Client: How can a nanobody grip a surface that mixes greasy helix and strand side chains with exposed backbone and a positive charge? The target is an Arm DNA-binding domain-containing protein from Allomuricauda.

Target: MQKNNRLTINLFTRKHRVQSENRIVYCRITIDGERTDFSINREIKANLWDINRKRGKGFSNYVVSLNKYLGLIYTGLYEAHNPYLLPNAIFCVSHFGAP

Starting nanobody: EVQLVESGGGLVQPGGSLRLSCVGSGRNSVLFYMGWYRQAPGQEPEFLARIGLLLRAEYADSVKGRFTISRDLAKSTVYLQMDYLKPEDTAVYYCNARDLETGKDAWGQGTQVTVSS

A model of the two together, with the target as the first chain:
């Protein structure tokens, strides 16, 4: 009955079917014990993924762009989780039809 | 650009139910929210419902209690369950999504829903 939206976010990678060098980045959302995984549609070489920091290693253009995109994922999820932002949230500013 | 394809529209009697589906494909990005609008002839588009990455739904007052939005994040699919349909629900229903990376909206082609005897 009571809504308890405890949010946990985990970024991780899964191995390609036959390719051992590239991994696919996934996001796991857990809300009140219910787990949902989805691909963020990005790949990274296994040796460039920092398991502990949950991000790409180094400063190549690709890695910098990936890490920026990971930041957008976190920001979007935390802002959507914050009920006090929804009435005037950034997410309602656009052509979403919020008048 | 994300491409959205709706399905599930049709003719239904008053009091009946329909379930609309919308599948997102294309562009290699996450969809921040997915939602539904409708437009009847001669009227402005009307927001109905949207659902974000945390699966929290928002509804227009006009459809609360009758319509239920849900989302499958893994399939990039959004659903609209419409119950207790009335003739005034007759409209073209449009799927909408916002690309998280670009902040831009994508729109489907629309699916006709007709509630009539």
């Amino acid at each position: 009955m009571q809504k308890n939206n405890r949010l946990t976010i985990n970024l991780f990678t899964r191995k390609h079917r036959v390719q051992s060098e590239n991994r696919i980045v996934y996001c796991r959302i857990t809300i009140d014990g219910e787990r949902t995984d989805f691909s963020i549609n990005r790949e990274i070489k296994a040796n460039l993924w920092d398991i502990n920091r949950k991000r790409g290693k180094g400063f190549s253009n690709y890695v910098v762009s990936l890490n920026k995109y990971l930041g957008l994922i976190y920001t979007g999820l935390y802002e959507a989780h914050n009920p006090y932002l929804l009435p005037n949230a950034i997410f309602c500013v656009s052509h979403f039809g919020a008048p | 650009e994300v491409q959205l394809v709706e399905s599930g529209g049709g003719l239904v009697q008053p009091g009946g139910s329909l379930r609309l589906s919308c599948v997102g494909s294309g562009r290699n990005s996450v969809l921040f929210y997915m939602g539904w609008y409708r437009q009847a002839p001669g009227q402005e588009p009307e927001f109905l419902a949207r659902i974000g990455l945390l699966l929290r739904a928002e509804y227009a007052d006009s459809v609360k209690g009758r319509f239920t939005i849900s989302r499958d994040l893994a399939k990039s699919t959004v659903y609209l369950q419409m119950d207790y349909l009335k003739p005034e629900d007759t409209a073209v229903y449009y799927c909408n999504a916002r690309d998280l990376e670009t902040g831009k909206d994508a729109w489907g082609q629309g699916t006709q829903v007709t509630v009539s005897s």

Consultant: All structures and binding changes here come from prediction, not measurement. Numbering runs sequentially along each chain. Initially, binder V30, L53 and L54 cover a hydrophobic patch including target F38, I40 and L77, while binder E101 pairs with target R42. Each variant is compared with the template, the best design so far.

Client: With S29→G and F32→S in CDR1, does the variant retain less affinity?

Consultant: No, it is predicted to retain about the same. Position 29 loses its backbone hydrogen bond to target N41, and position 32 leaves target G76. Both contacts seem dispensable here, but the template stays.

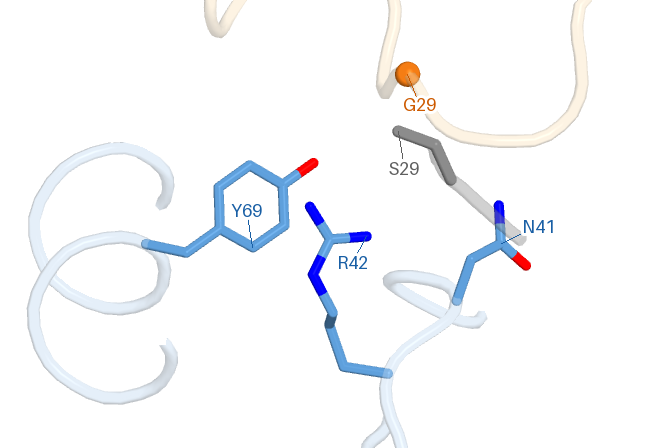
S29→G near target N41, R42 and Y69, with the old side chain gray, the new orange and target residues blue. These views use one predicted model apiece and draw its polar contacts as dashes; the discussion ignores those that don't recur across predictions.

Client: Is the variant with N28→S in CDR1 and L54→Y in CDR2 a poorer binder?

Consultant: Yes, a poorer one in the model, with no reliable placement. N28's backbone bonded to target R42, and L54 nestled among target L7, I31, L77, A80 and H81. Tyrosine may crowd that hollow, though either replacement could be responsible.

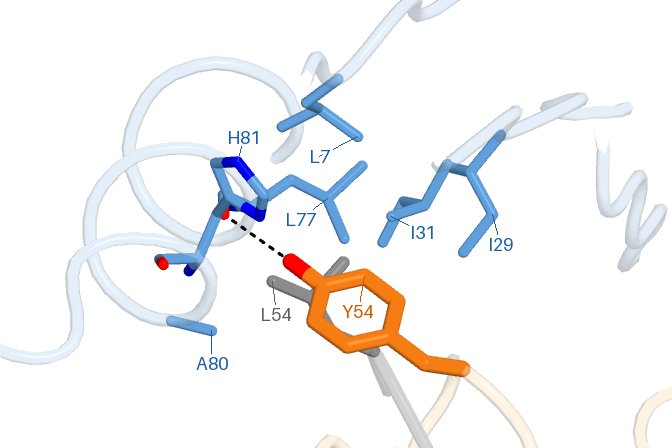
L54→Y among target L7, I31, L77, A80 and H81.

Client: Do F32→H and Y33→W bring about stronger binding?

Consultant: No, predicted binding roughly matches the template, which stays. H32 still touches target G76 and adds a hydrogen bond to its backbone, while W33 loses tyrosine's faint contact with target F91. The binder shifts, and its framework Y37 leaves target F96.

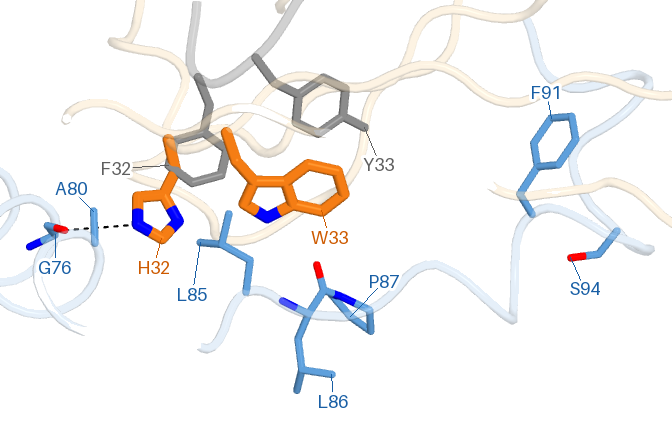
F32→H and Y33→W near target G76, A80 and F91.

Client: Do V30→Y, F32→H and L54→F disrupt association?

Consultant: Yes, modelled association suffers and the docking becomes uncertain. H32 was tolerated in the previous variant, so I suspect the rings replacing V30, which lay against target F38, I40 and I73, and L54 in its hollow.

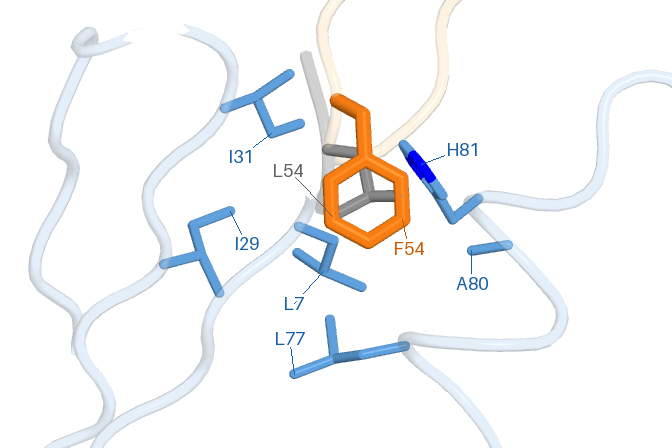
L54→F beside target I31, L77, A80 and H81.

Client: Does Y33→S alone weaken binding?

Consultant: It is predicted to, and no dependable pose emerges. Y33 only grazed target F91, so contacts explain little. Its ring may support the binder's own loops.

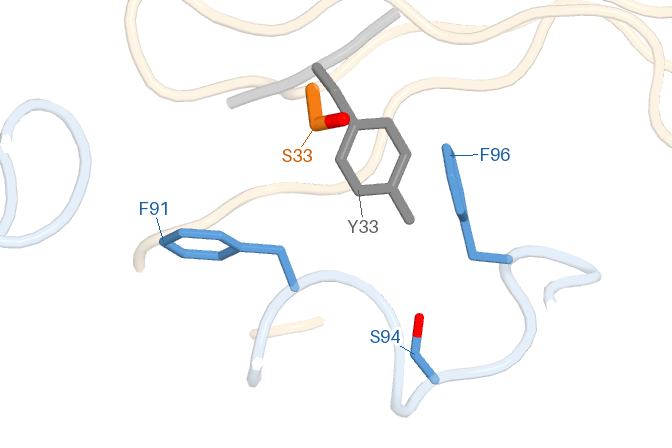
Y33→S, laid onto the template's pose, near target F91, S94 and F96.

Client: With N28→E, plus L100→S and D105→E in CDR3, is less affinity retained?

Consultant: Yes, less is expected, and the binder's position is unresolved. N28 bonded to target R42, L100 rested on target I73, and D105 had no stable partner. Serine would sacrifice hydrophobic contact, but its role isn't isolated.

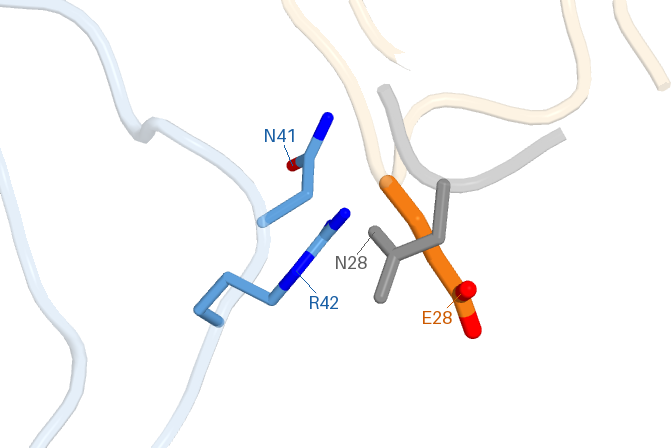
N28→E, laid onto the template's pose, near target N41 and R42.

Client: Do Y33→L and L100→F make a poorer binder?

Consultant: Yes, the prediction is poorer, without a convincing complex. Position 33 again loses its ring, and phenylalanine may be too bulky where leucine met target I73. Either could account for it.

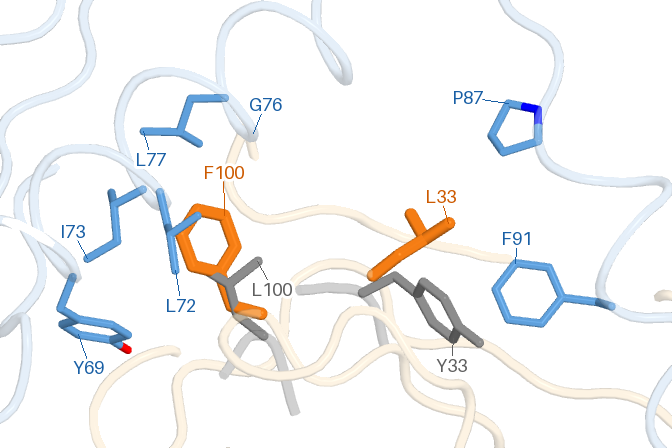
L100→F and Y33→L near target L72, I73 and F91.

Client: Does Y33→F give stronger binding?

Consultant: No, computed binding is about level, so the template stays. Phenylalanine settles against target I90 instead of brushing target F91. Considering serine's result, the ring seems to matter more than the hydroxyl.

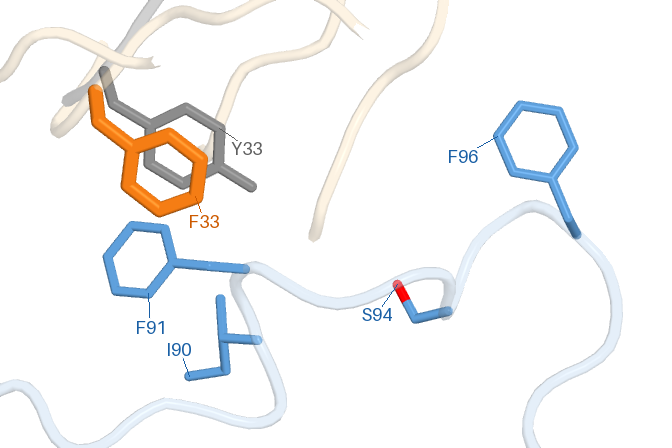
Y33→F near target I90, F91 and F96.

Client: Does E101→D in CDR3 disrupt association?

Consultant: Yes, predicted association is impaired, leaving no trustworthy pose. Glutamate formed a salt bridge with target R42 and leaned on target Y69. Aspartate keeps the charge but is one carbon shorter, probably too short to do both.

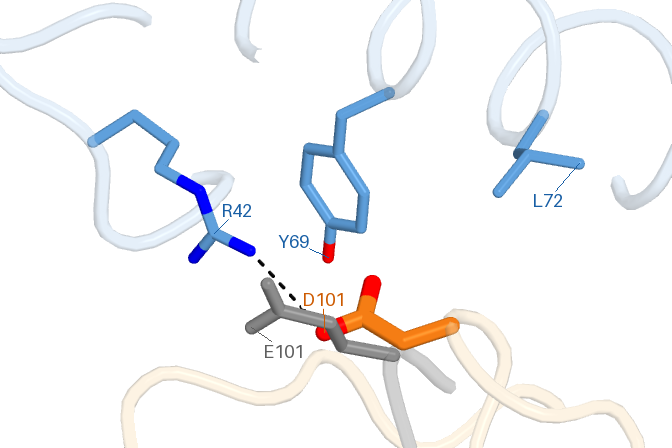
E101→D near target R42, Y69 and L72.

Client: Do S29→T, Y33→F and, in CDR3, R98→T weaken binding?

Consultant: Yes, in the model, which cannot place the binder confidently. F33 alone was tolerated, pointing toward the threonines. S29's backbone bonded to target N41, while R98 had no lasting target contact, so loop shape may be involved.

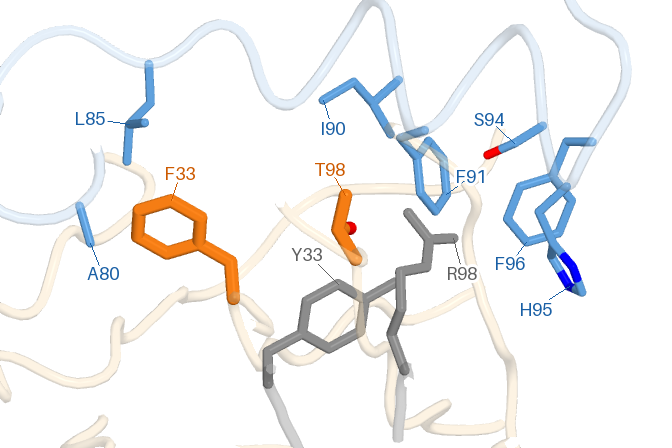
Y33→F and R98→T near target I90, F91 and H95.

Client: With R50→K and G52→N in CDR2, does the variant retain less affinity?

Consultant: No, it is predicted to hold more, and becomes the template. Neither position had a stable partner. Now K50 lies against target F91, and N52 touches target A80 and hydrogen-bonds to its backbone. Together these plausibly outweigh binder S29's lost bond to target N41.

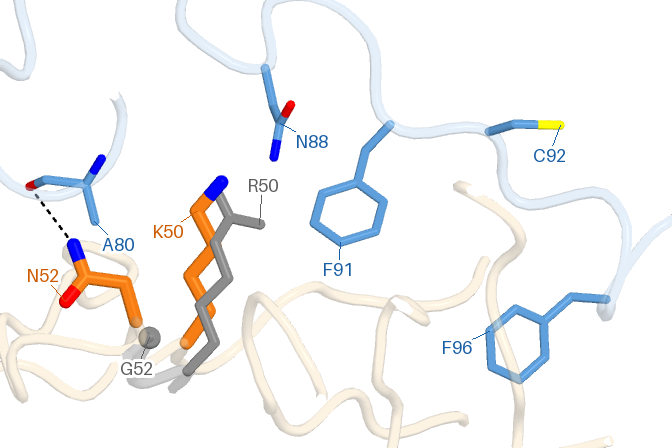
R50→K and G52→N near target A80 and F91.

Client: On that template, is S29→N a poorer binder?

Consultant: No, it is a better binder by prediction, and is carried forward. Serine had switched to bonding with target Y69. The longer asparagine bonds to target S39's backbone and contacts target I40 and N41, probably anchoring CDR1. Binder R27 also engages target R42 despite their like charges, while hydrogen bonds from binder V30 to target Y69 and binder R56 to target H81 are lost.

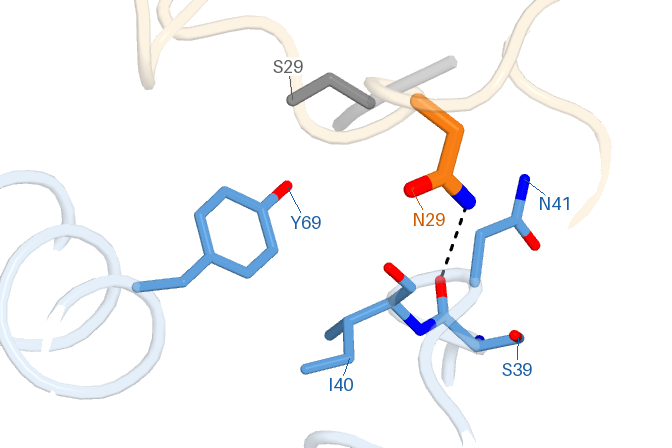
S29→N beside target S39, I40, N41 and Y69.

Client: Do R98→I and L100→M bring about stronger binding?

Consultant: No, modelled binding weakens. Methionine meets target I73 as leucine did, and position 98 still lacks a partner. The damage may be indirect: binder N29 loses its packing on target I40 and N41, and binder W107 leaves target H95.

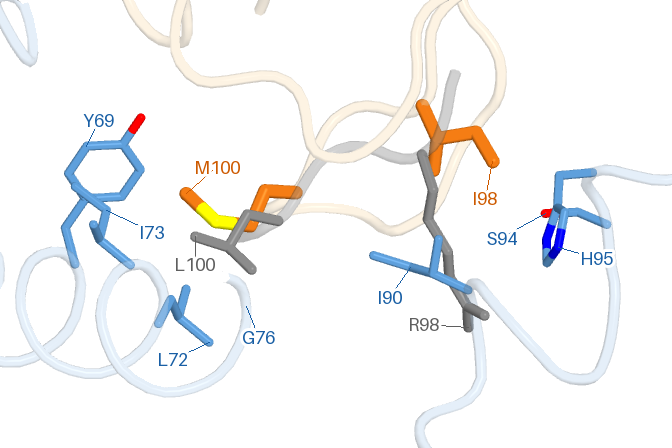
L100→M and R98→I near target I73, I90 and H95.

Client: Does R56→I in CDR2 disrupt association?

Consultant: Yes, computed association is weaker. Arginine lay against target H81 and hydrogen-bonded to the backbone of target A80 and H81. Isoleucine's side chain cannot donate such bonds and only skims A80. CDR1 also rearranges its contacts with target N41 and R42.

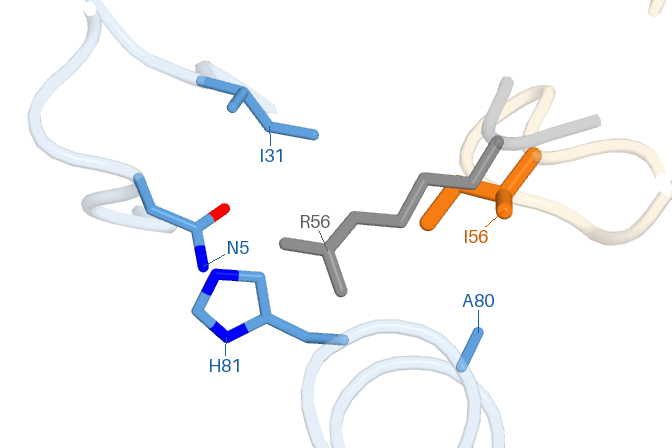
R56→I near target A80 and H81.

Client: Do G26→S, N29→S and L31→P, all in CDR1, weaken binding?

Consultant: No, they are predicted to strengthen it, giving a new template. Position 26 loses its backbone bond to target N41, and the restored S29 supplies one, giving up asparagine's contacts. The pose shifts: binder N28 bonds to target R42, V30 bonds to target Y69, F32 reaches target L77, and binder R27 leaves the like-charged R42. P31 has no steady contact and may stiffen the loop, but no single replacement can take the credit.

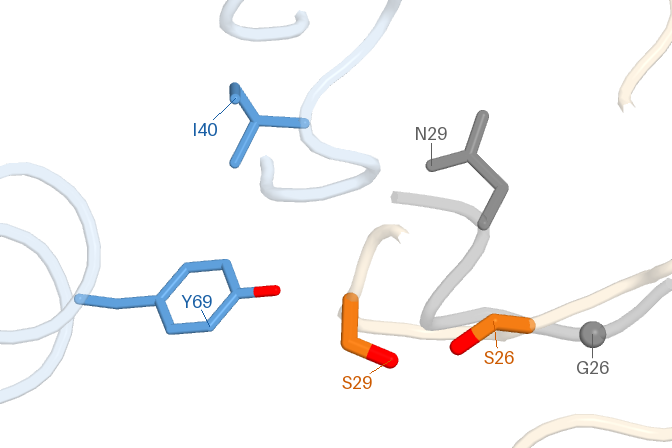
N29→S and G26→S near target I40 and Y69, with the old binder laid onto the new pose.

Client: Does the L100→V variant retain less affinity?

Consultant: Yes, far less is predicted. Leucine now only grazed target L72 and G76, whereas valine packs against target I73. Meanwhile binder L54 loses target I29, and binder R56 stops packing on target H81. The shorter, branched residue may pull the binder out of alignment, though the contacts hardly explain so large a drop.

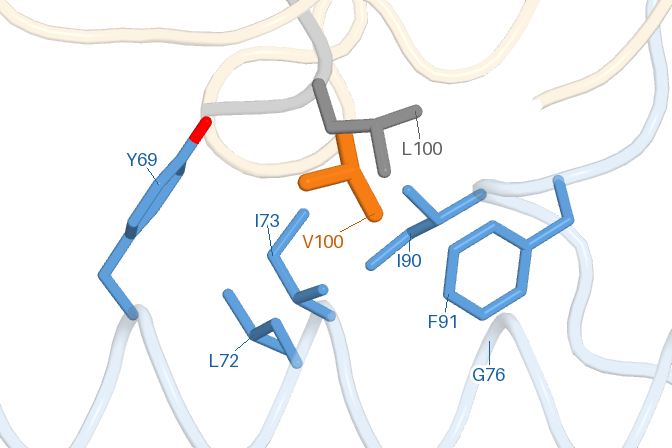
L100→V near target L72, I73 and G76.

Client: Do R56→K and D105→E make a poorer binder?

Consultant: Yes, poorer in the model. Lysine keeps the charge but loses arginine's hydrogen bond and packing with target H81. E105 just brushes target S94 and F96, and binder D99 loses its bond to target Y69. Arginine's broad, flat tip may matter, although two residues change here.

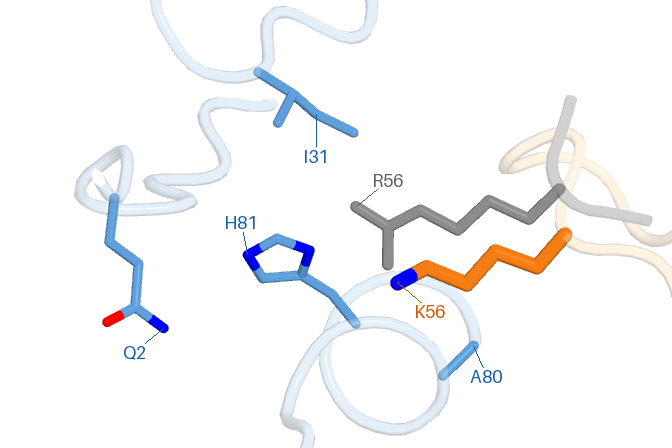
R56→K near target A80 and H81.

Client: Do V30→I, L54→F and R56→I bring about stronger binding?

Consultant: No, predicted binding weakens greatly, with no credible pose. V30 sat against target F38 and I40, L54 filled the hollow by target L77, and R56 bonded to target H81. I56 was unfavorable alone earlier, and extra bulk at the other two sites may compound that.

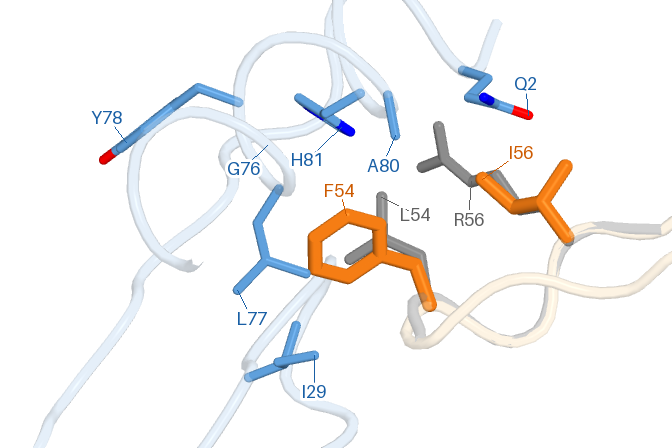
L54→F and R56→I, laid onto the template's pose, near target I29, L77, A80 and H81.

Client: Which design comes out best, and what does this target want?

Consultant: The template carrying G26→S, L31→P, R50→K and G52→N, with serine back at 29. It is predicted to bind far better than the start, with moderate confidence in its interface.

Final nanobody: EVQLVESGGGLVQPGGSLRLSCVGSSRNSVPFYMGWYRQAPGQEPEFLAKINLLLRAEYADSVKGRFTISRDLAKSTVYLQMDYLKPEDTAVYYCNARDLETGKDAWGQGTQVTVSS

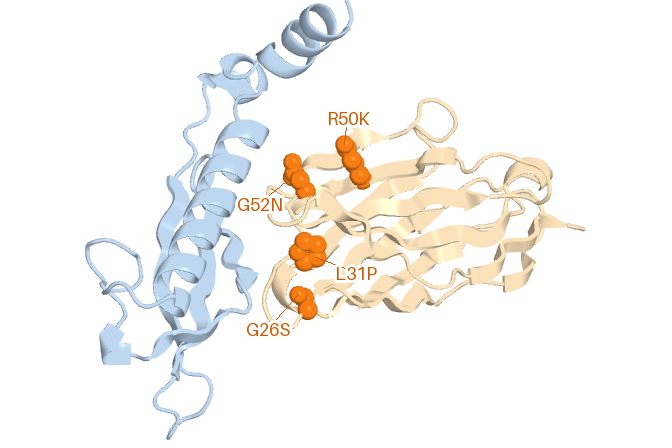
The final complex, with the target pale blue, the binder pale orange and side chains differing from the start as orange spheres.

Consultant: The predictions favor modest aliphatic side chains on the hydrophobic patch: binder V30 against target F38 and I40, L53 and framework L73 against target F38, and L54 among target I29, L77, A80 and H81. Around it, they favor glutamate at binder 101 for target R42, arginine at 56 for target H81, and a CDR1 backbone able to bond with target N41, R42 and Y69. K50 with N52 helps as a pair, although neither keeps a firm contact in the final pose.

They also favor keeping leucine at binder 100 and an aromatic ring at 33, while 32 appears forgiving. They disfavor shortening E101 or L100 and replacing R56. Enlarging V30 or L54 also looks risky, though that evidence comes only from combined replacements.